# Reviewing replacements in an antibody Fv against excisionase

The target was excisionase: MKKPTLKQLIESAEKVADPDDWYRQGLILKMFHGMSKTTLIDYCKEMEDIEEFKEGILKPGHSTTFIHVHTFIWFLRWKDENKYRTKKVSPKEVLKERSA

The starting Fv, with heavy (HC) and light (LC) chains each numbered sequentially: VH: QVQLVESGGGVVRPGRSLRLSCAASGFHVSQFSVNWVRQAPGKGLEWVAYIGRALLLIYYRDSVKGRFTISRDDSKNTLYLQMNSLRTEDTAVYYCARRARSDEDGPFKSHGMDVWGLGTTVTVSS VL: DIVMTQSPLSLSVTPGEPASISCRSSQSVESVNDDNRLDWYLQKPGHSPQLLIYLADNRASGVPDRFSGSGSGTEYTLKISRVEAEDVGVYYCMQRLQRPLTFGQGTKLEIK

Predicted structure:
Amino acid sequence: MKKPTLKQLIESAEKVADPDDWYRQGLILKMFHGMSKTTLIDYCKEMEDIEEFKEGILKPGHSTTFIHVHTFIWFLRWKDENKYRTKKVSPKEVLKERSA
Amino acid sequence: QVQLVESGGGVVRPGRSLRLSCAASGFHVSQFSVNWVRQAPGKGLEWVAYIGRALLLIYYRDSVKGRFTISRDDSKNTLYLQMNSLRTEDTAVYYCARRARSDEDGPFKSHGMDVWGLGTTVTVSS
Amino acid sequence: DIVMTQSPLSLSVTPGEPASISCRSSQSVESVNDDNRLDWYLQKPGHSPQLLIYLADNRASGVPDRFSGSGSGTEYTLKISRVEAEDVGVYYCMQRLQRPLTFGQGTKLEIK
């Protein structure tokens, strides 16, 4: 039995996620099988520090984080694109693909 | 009070271009996602394009991809649909339609399109 | 693409009588959040569409309570408990689970 690749998980999620959807962390973990809560928390912190992705994180209260699903998907694409690169591709460059 | 008004429709030959406008009043266009939806004469509704609020996501139906471009001018509170290489099958009334948002405790109930413009007619014929 | 099929395509109703419109999707339109991404719109003659029902069973603001929606998965129904003259027009279901967003073919409601 073959585990889905990150790219396959991203494609599956994008297919069933509305571009207007914001999910709590628990639903993101359901959508991305195998991702730990610790990893998701770290990703959210990282997104908050990146101009292109920070608008996809919303913290209306002390304990509640909402994540814009499609922004998270493009963050993951950006991470995957840069996984093995010595010279990193910028978030802006990866995001040019969202208009295609 | 809340309103969308489309303009820029007309009669053109195939291969020509038109730019549609969708002017918003009573709300800021940057705070809502918007769809373009069209209706051919005597036919049903067909989704054309989407522009999002977060990340400014833009999506097109396959049949217009590469020919149509959606954009937003926040200073004029207006959306645009640039339609290039028009075909006879693009003949329709074009609507812009705002996606509703919950006013309580964040943006998180998924909503339908609550405000539609009056429509503007595009006719592509030889 | 998710195909939305409405029935009937035309409906003639005596004022005060109920009406029921079905919408079937070629695959489930339930989201991972367990809501049904199915809306209903009314297009009155000479007007643009207006939202009636969102997420299968929620009435939009200002919509009379004689309109109700139900269903899940692939089967959805719009009901009007007592049809009034102002209800004349074409009714569309629409799915927004995935792109492209797709509408049913429409159901024309007329008064007898």
């Amino acid at each position: 039995m073959k585990k889905p690749t990150l790219k396959q998980l991203i494609e599956s999620a994008e297919k069933v996620a509305d571009p207007d959807d914001w999910y709590r962390q628990g639903l993101i973990l359901k959508m991305f099988h195998g991702m730990s809560k610790t990893t998701l928390i770290d990703y959210c912190k990282e997104m908050e520090d990146i101009e292109e992705f920070k608008e996809g994180i919303l913290k209306p209260g002390h304990s509640t984080t909402f994540i814009h699903v499609h922004t998270f998907i493009w963050f993951l694409r950006w991470k995957d694109e840069n996984k093995y690169r010595t010279k990193k591709v910028s978030p802006k460059e990866v995001l040019k693909e969202r208009s295609a | 009070q809340v309103q969308l008004v489309e303009s820029g429709g007309g009669v053109v030959r195939p291969g020509r271009s038109l730019r549609l406008s969708c002017a918003a009043s009573g709300f800021h266009v940057s705070q809502f996602s918007v769809n373009w939806v069209r209706q051919a004469p005597g036919k049903g509704l067909e989704w054309v394009a989407y522009i999002g609020r977060a990340l400014l996501l833009i999506y097109y139906r396959d049949s217009v991809k590469g020919r149509f471009t959606i954009s937003r001018d926040d200073s004029k509170n207006t959306l645009y649909l640039q339609m290039n290489s028009l075909r006879t099958e693009d003949t329709a009334v074009y609507y812009c339609a705002r996606r509703a948002r919950s006013d309580e405790d964040g943006p998180f109930k998924s909503h339908g399109m609550d405000v539609w413009g009056l429509g503007t007619t595009v006719t592509v014929s030889s | 693409d998710i195909v939305m099929t409405q029935s009937p395509l035309s409906l003639s109703v005596t004022p005060g009588e109920p009406a029921s419109i079905s919408c079937r999707s070629s695959q489930s339109v339930e989201s991972v959040n367990d809501d049904n991404r199915l809306d209903w719109y009314l297009q009155k003659p000479g007007h643009s569409p207006q939202l009636l029902i969102y997420l299968a069973d929620n009435r939009a603001s200002g919509v009379p309570d004689r309109f109700s929606g139900s269903g899940s998965g692939t089967e959805y129904t719009l009901k009007i408990s007592r049809v009034e003259a102002e209800d004349v027009g074409v009714y569309y279901c629409m799915q927004r689970l995935q792109r492209p967003l797709t509408f049913g073919q429409g159901t024309k409601l007329e008064i007898k």

All structures and binding outcomes here were predicted by computation, and none was measured.

## Step 1: HC Ser33Ala + Tyr50Gly

HC Ser33 and Tyr50 both hydrogen-bonded to target Asp20, and the tyrosine also lay against target Pro19 and Asp20. According to the structural model, the replacements decreased binding, and they were dropped. HC Ala33 only grazed Asp20 and Gly50 made no lasting contact. HC Arg53 formed a salt bridge to Asp20, but this apparently did not make up for the missing hydroxyls and ring.

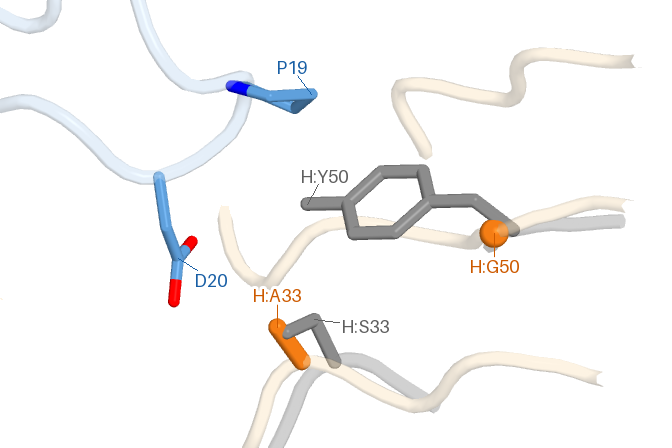
HC Ser33Ala + Tyr50Gly beside target Pro19 and Asp20, with old side chains gray, new ones orange and target residues blue. Dashes in these pictures mark polar contacts in a single prediction; some don't hold up in repeat predictions, and the text doesn't count them.

## Step 2: HC Arg53Gly + Ala54Asp + Arg99Ser + LC Arg37Gly

HC Arg99 formed salt bridges with target Asp18 and Asp20, and LC Arg37 with Asp18 and Asp21. HC Ala54 touched target His68, while HC Arg53 had no stable partner. The variant was expected to bind far less tightly than the running best and was discarded. It could not be placed reliably on the target. Removing arginines and adding a carboxylate probably suited this acidic loop poorly.

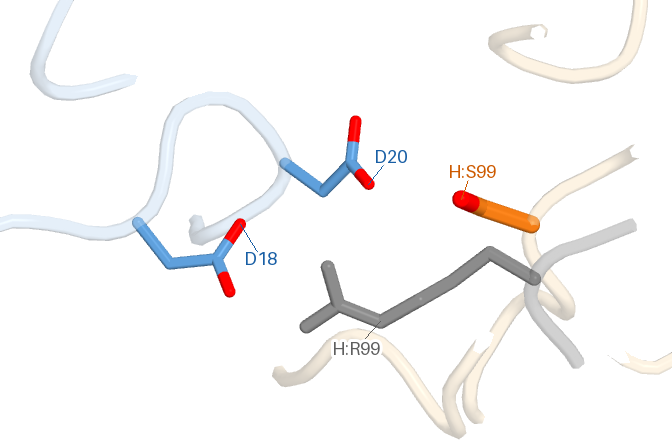
HC Arg99Ser with target Asp18 and Asp20.

## Step 3: HC Arg53Tyr + Ala54Val + Leu57Phe + Ser110Gln

In CDR-H2, Arg53 was unengaged, Ala54 met target His68, and Leu57 rested on target Pro19 and His70. HC Ser110 brushed target Asp18 and Asp21. Carrying these replacements, the binder improved in predicted binding and became the running best.

HC Tyr53 hydrogen-bonded to target Trp22, and HC Val54 reached Trp22, Glu55 and His68. HC Phe57 spread across target His68, His70, Thr71, Trp74 and Arg98, while HC Gln110 stayed marginal. Fuller coverage of this aromatic-rich surface probably helped, though no replacement was tested alone.

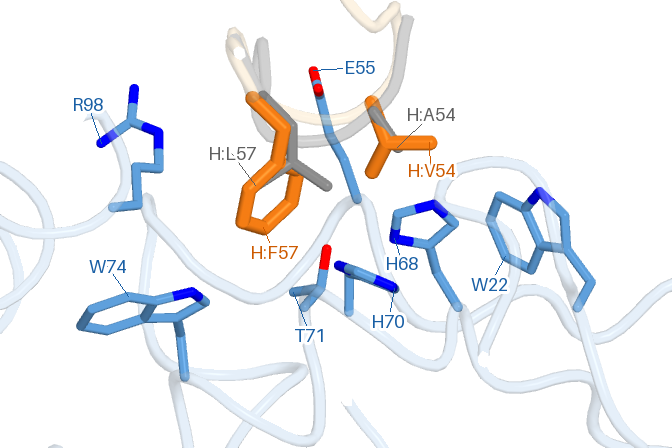
HC Ala54Val + Leu57Phe among target Trp22, His68, His70 and Trp74.

## Step 4: HC Tyr50Trp + Tyr53Phe + Leu55Phe + Arg99Gly

HC Tyr50 and Tyr53 hydrogen-bonded to target Asp20 and Trp22, respectively. HC Leu55 touched target Thr71 and Leu95, and HC Arg99 paired with Asp18 and Asp20. According to the model, this set sharply decreased binding, so it was rejected. HC Trp50 kept the packing on Pro19 and Asp20, and HC Phe55 reached target Glu52 and Phe53. However, the tyrosine hydrogen bonds and arginine salt bridges vanished, and added bulk seemingly could not replace them.

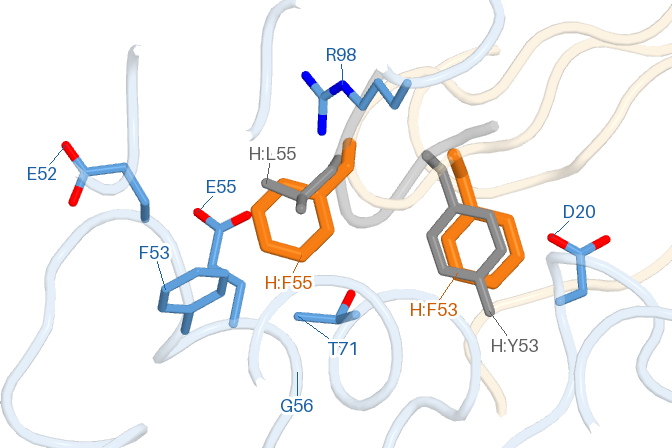
HC Tyr53Phe + Leu55Phe near target Asp20, Glu52, Phe53, Thr71 and Arg98.

## Step 5: HC Phe108Ile + Gln110Gly

In CDR-H3, Phe108 lay against target Trp22 and Phe66, and Gln110 skimmed target Asp21 and Trp22. The variant was expected to bind about as well as the running best and was not adopted. HC Ile108 met target Arg24 and Phe66, while HC Gly110 had no steady partner. An aliphatic side chain appeared adequate beside Phe66.

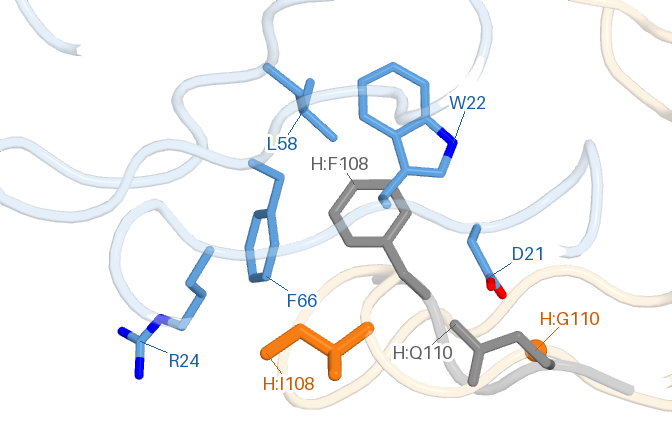
HC Phe108Ile + Gln110Gly with target Asp21, Trp22, Arg24 and Phe66.

## Step 6: HC Leu55Tyr + Leu56Glu

HC Leu55 contacted target Thr71 and Leu95, and HC Leu56 just reached target Arg98 and Ser99. Carrying this pair, the binder was essentially unchanged in predicted binding, and the running best stood. HC Tyr55 hydrogen-bonded to the target backbone at Glu51, Phe53, Lys54 and Glu55, HC Glu56 stayed peripheral, and HC Val54 lost target Glu55. The richer contacts did not explain the flat result.

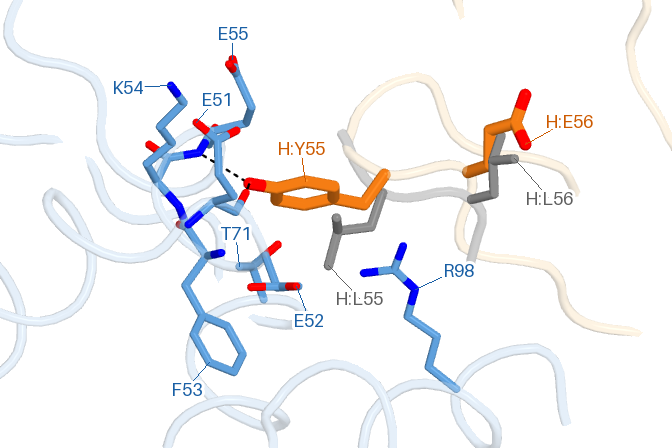
HC Leu55Tyr + Leu56Glu beside target Glu51 through Glu55, Thr71 and Arg98.

## Step 7: HC Tyr50Phe + Pro107Ile + Phe108Arg + LC Arg37Gln

HC Tyr50 hydrogen-bonded to target Asp20, HC Pro107 and Phe108 together covered target Trp22, Leu58 and Phe66, and LC Arg37 paired with Asp18 and Asp21. The model indicated decreased binding, and the set was dropped. HC Ile107 kept Phe66 and HC Arg108 kept Trp22, but HC Phe50 touched only Pro19 and LC Gln37 disengaged. Lost polar contacts with the acidic loop were a plausible cause.

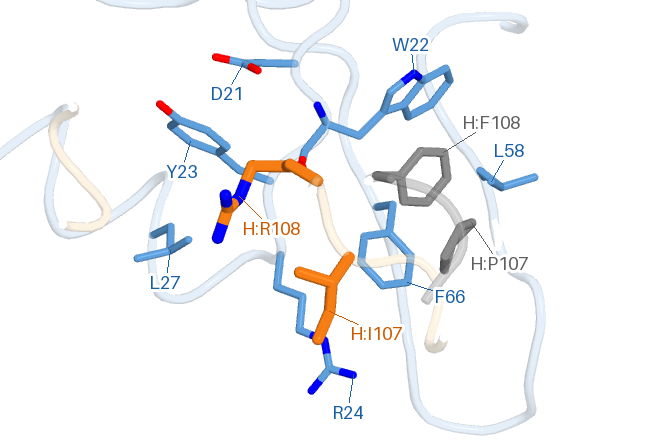
HC Pro107Ile + Phe108Arg near target Trp22, Leu58 and Phe66.

## Step 8: LC Arg96His + Leu97Phe

In CDR-L3, Arg96 formed a salt bridge with target Asp18, and Leu97 lightly brushed target Lys15 through Asp18. The variant was expected to match the running best and was not kept. LC His96 scarcely reached Asp18, while LC Phe97 settled on target Val16. Either that salt bridge mattered little or the new packing offset its loss.

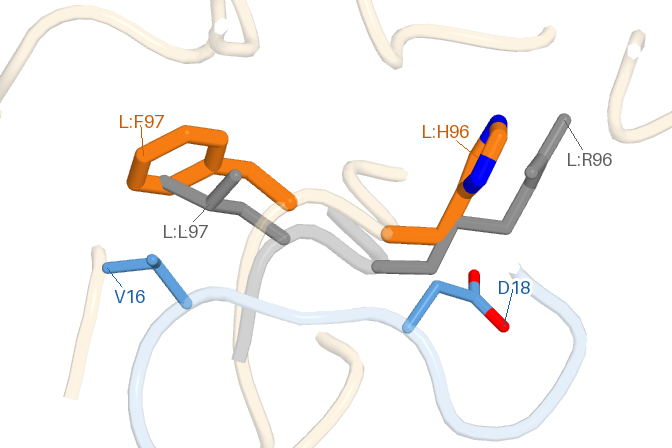
LC Arg96His + Leu97Phe with target Val16 and Asp18.

## Step 9: HC Tyr50Val + Tyr53Val + Phe57Met + Phe108Trp

The HC tyrosines hydrogen-bonded to target Asp20 and Trp22, HC Phe57 covered the patch around target His70, and HC Phe108 met Trp22 and Phe66. With these replacements, the binder was impaired in predicted binding and was set aside. The valines made only glancing contact, and HC Met57 lost target His68 and Thr71. HC Trp108 added target Pro60, which apparently could not compensate for the missing CDR-H2 rings.

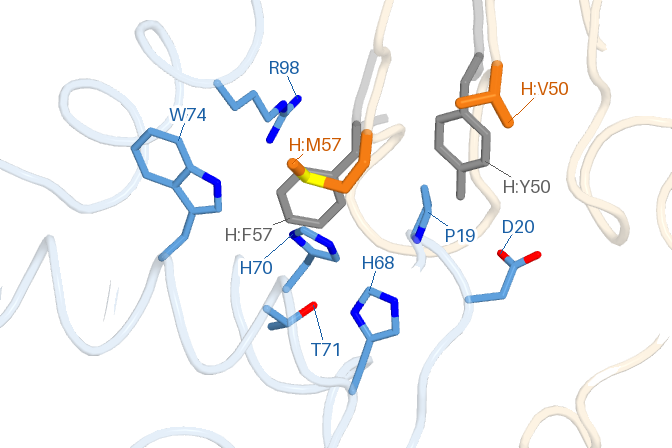
HC Tyr50Val + Phe57Met among target Pro19, Asp20, His68, His70 and Trp74.

## Step 10: HC Tyr59Asn + LC Gln98Phe

HC Tyr59 rested on target Pro19 and His70 and hydrogen-bonded to the latter, while LC Gln98 touched target Lys15. According to the model, the pair left binding about the same, and neither was retained. HC Asn59 nearly lost contact, but LC Phe98 and Leu97 met target Val16, and LC Val32 gained target Met31. Light-chain packing may have balanced the loss.

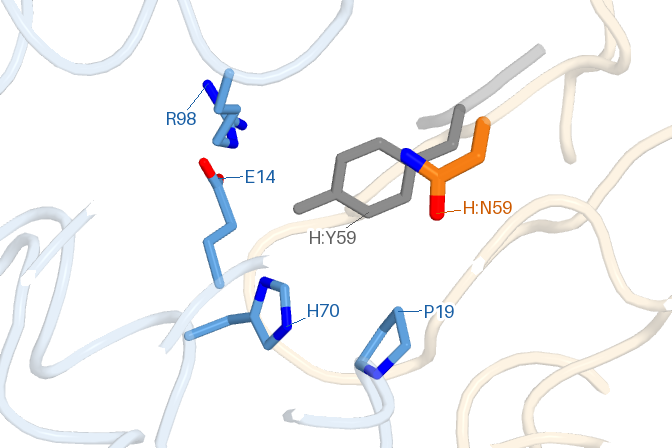
HC Tyr59Asn with target Glu14, Pro19, His70 and Arg98.

## Step 11: HC Phe108Arg + LC Leu97Ile

HC Phe108 contacted target Trp22 and Phe66, and LC Leu97 sat loosely near target Val16. The variant was expected to bind about as tightly as the running best, which stayed in place. HC Arg108 kept Phe66, HC Gln110 gained packing on target Asp21, and LC Ile97 remained marginal. This tolerance suggested that HC Phe108Arg was not the main liability in step 7.

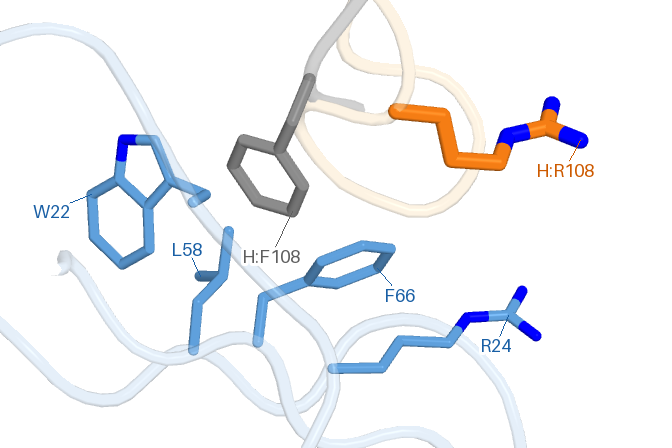
HC Phe108Arg beside target Trp22, Arg24, Leu58 and Phe66.

## Step 12: HC Leu55Asn + LC Arg96Ser

HC Leu55 lay against target Thr71 and Leu95, and LC Arg96 paired with target Asp18. Carrying both replacements, the binder improved in predicted binding and became the running best.

HC Asn55 hydrogen-bonded to target Thr71 and the Glu52 backbone, while its own backbone bonded to target Glu55 and Arg98. LC Ser96 hardly reached Asp18, and LC Arg37 also lost its bridge to that residue. A compact amide may have fitted this polar site better than leucine or the tyrosine of step 6, although its effect was not separated from the LC replacement.

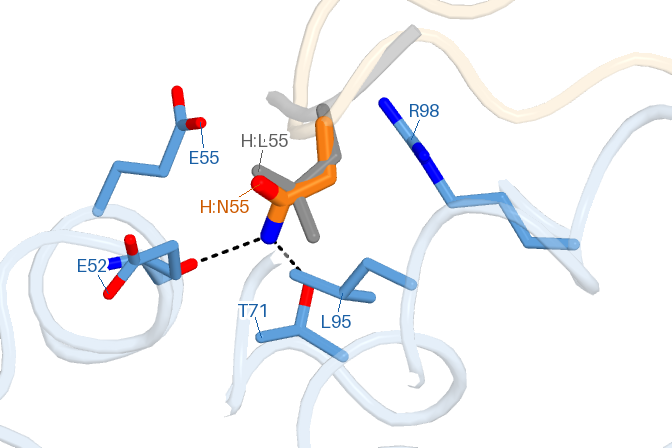
HC Leu55Asn among target Glu52, Glu55, Thr71, Leu95 and Arg98.

## Step 13: HC Phe108Ile + Lys109Thr

HC Phe108 now rested only on target Phe66, and HC Lys109 had no lasting contact. In the model, these replacements left binding essentially unaffected, and they were not carried forward. HC Ile108 kept Phe66 and HC Thr109 stayed free, again suggesting that HC position 108 did not need a ring.

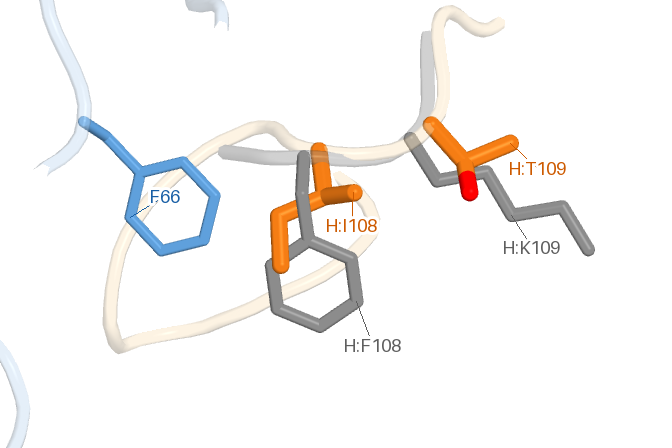
HC Phe108Ile + Lys109Thr near target Phe66.

## Step 14: HC Phe57Ile + Ile58Gln + Tyr59Thr + Arg99Lys

HC Phe57 and Tyr59 covered the surface around target His70, HC Ile58 grazed target Arg98 and Ser99, and HC Arg99 bridged to Asp18 and Asp20. The variant was expected to bind far less tightly than the running best and was rejected. HC Lys99 preserved the salt bridges, but HC Ile57 lost target His68, Thr71 and Trp74, and HC Gln58 and Thr59 were disengaged. Diminished CDR-H2 packing seemed the likelier cause.

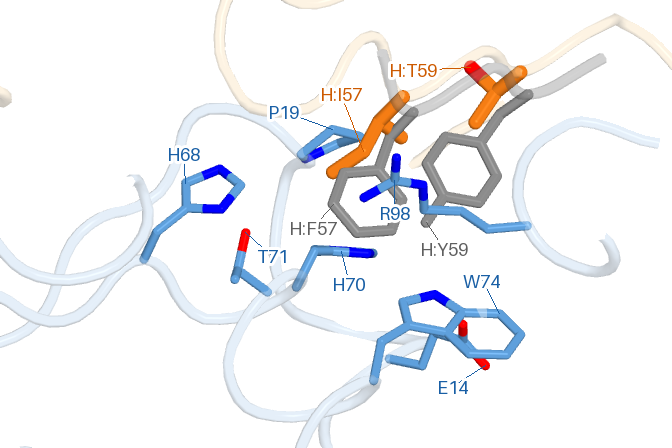
HC Phe57Ile + Tyr59Thr with target Pro19, His68, His70, Thr71 and Trp74.

## Step 15: HC Tyr50Ser + Asn55Ser + Phe57Leu + LC Gln98Trp

HC Tyr50 held target Pro19 and Asp20, HC Asn55 bonded around target Thr71, and HC Phe57 covered the His70 patch. LC Gln98 skimmed target Lys15 and Val16. With this set, the binder was severely impaired in predicted binding and was discarded. No dependable bound arrangement emerged, so blaming the smaller CDR-H2 side chains remained conjecture.

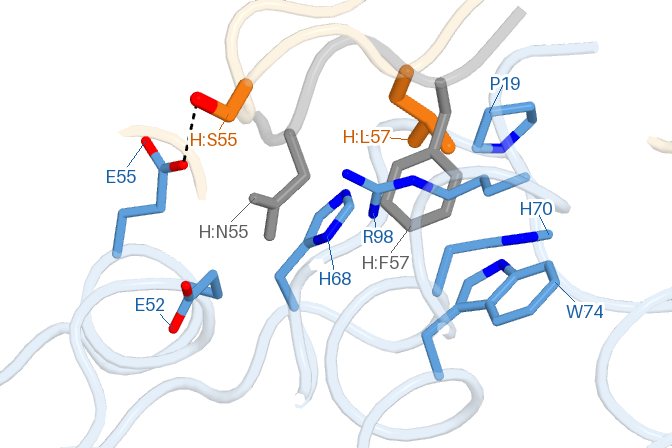
HC Asn55Ser + Phe57Leu near target Glu52, Glu55, His70 and Trp74.

## Step 16: HC Ser33Arg + Ile58Leu + Tyr59Asn + Asp105Gly

HC Ser33 and Tyr59 hydrogen-bonded to target Asp20 and His70, respectively, while HC Ile58 brushed target Arg98 and Ser99, and HC Asp105 brushed Pro60. According to the model, the replacements greatly decreased binding, and they were dropped. The complex was too uncertain to assign contacts. Since HC Tyr59Asn had been tolerated in step 10, crowding by HC Arg33 was one possible explanation.

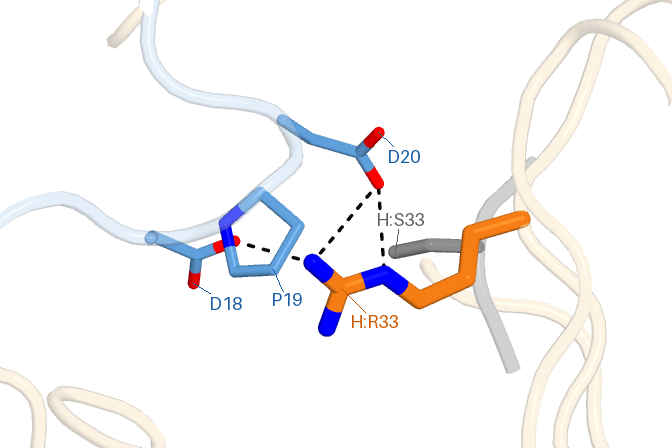
HC Ser33Arg beside target Asp18, Pro19 and Asp20.

## Step 17: HC Tyr53Lys + LC Asn33Asp

HC Tyr53 hydrogen-bonded to target Trp22, and LC Asn33 touched target Tyr23. The variant was expected to bind much less tightly than the running best and was not kept. HC Lys53 bonded to the target Asp20 backbone, and LC Asp33 kept Tyr23. HC Phe108 gained contacts, but HC Tyr50 lost Pro19 and HC Asn55 lost Glu52. The missing ring, the added negative charge near an acidic loop, or both may have been responsible.

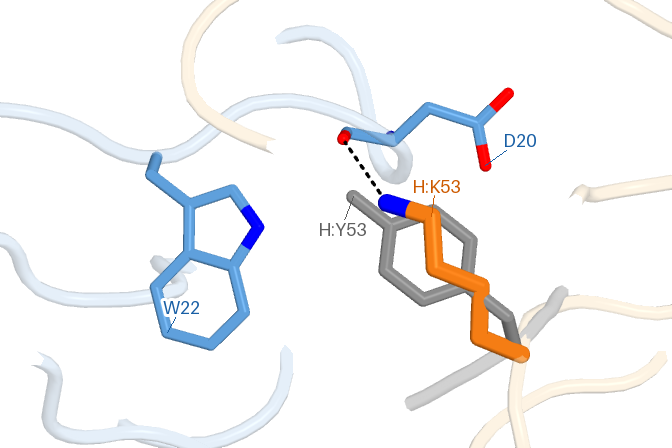
HC Tyr53Lys with target Asp20 and Trp22.

## Step 18: HC Tyr50Arg + Asn55Ser + Gly106Leu + LC Arg37Leu

HC Tyr50 engaged target Pro19 and Asp20, HC Asn55 bonded to target Glu52, Glu55, Thr71 and Arg98, HC Gly106 grazed Leu58, and LC Arg37 paired with Asp21. Carrying these replacements, the binder was greatly impaired in predicted binding, and the running best stood.

HC Arg50 bridged to target Asp18 and HC Leu106 met Phe66. However, HC Ser55 lost Glu52, HC Arg99 lost its Asp20 bridge, and LC Leu37 disengaged. Where the positive charge sat probably mattered, beyond its mere presence.

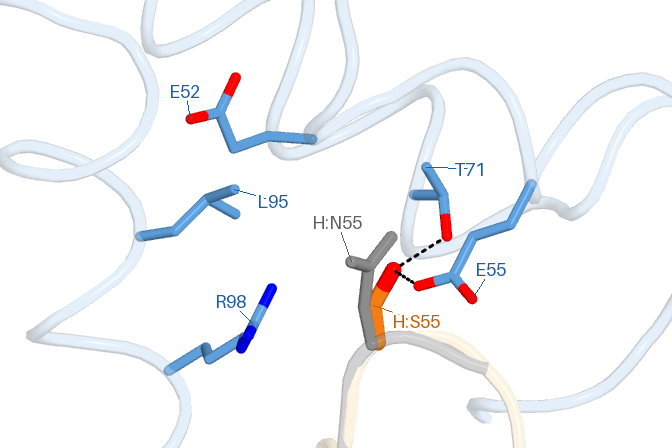
HC Asn55Ser among target Glu52, Glu55, Thr71 and Arg98.

## The final design and what the predictions favored

The overall best came from step 12 and carried HC Arg53Tyr + Ala54Val + Leu55Asn + Leu57Phe + Ser110Gln + LC Arg96Ser. It was predicted to bind far better than the start, with moderate confidence in the modelled interface.

Final sequence: VH: QVQLVESGGGVVRPGRSLRLSCAASGFHVSQFSVNWVRQAPGKGLEWVAYIGYVNLFIYYRDSVKGRFTISRDDSKNTLYLQMNSLRTEDTAVYYCARRARSDEDGPFKQHGMDVWGLGTTVTVSS VL: DIVMTQSPLSLSVTPGEPASISCRSSQSVESVNDDNRLDWYLQKPGHSPQLLIYLADNRASGVPDRFSGSGSGTEYTLKISRVEAEDVGVYYCMQSLQRPLTFGQGTKLEIK

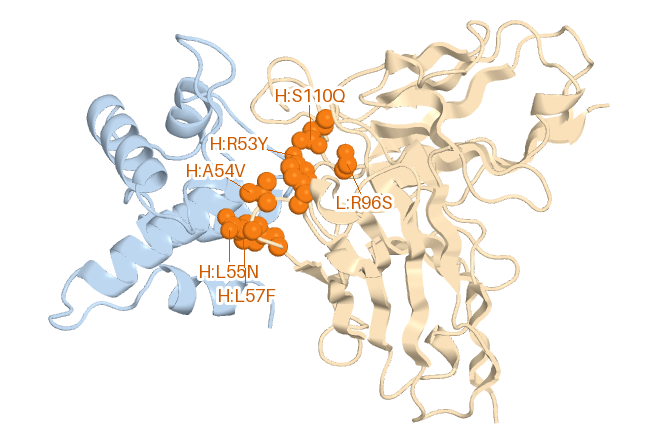
The whole final complex, with the target pale blue, the binder pale orange and side chains that differ from the start as orange spheres.

At the target's acidic loop, Asp18 to Asp21, the predictions favored hydroxyl donors at HC Ser33 and Tyr50 and positive charges at HC Arg99 and LC Arg37. Around target Trp22, His68, His70 and Trp74, they favored aromatic HC Tyr53 and Phe57 with a compact hydrophobe at HC Val54. A short hydrogen-bonding side chain, HC Asn55, suited the site between target Glu52 and Thr71.

HC position 108 and LC positions 96 to 98 tolerated varied side chains. The predictions disfavored sets that stripped the acidic loop's partners, removed the rings at HC positions 50, 53 or 57, or put a bulky residue at HC position 33. Because every step combined replacements, these preferences were firmer for patches than for single residues.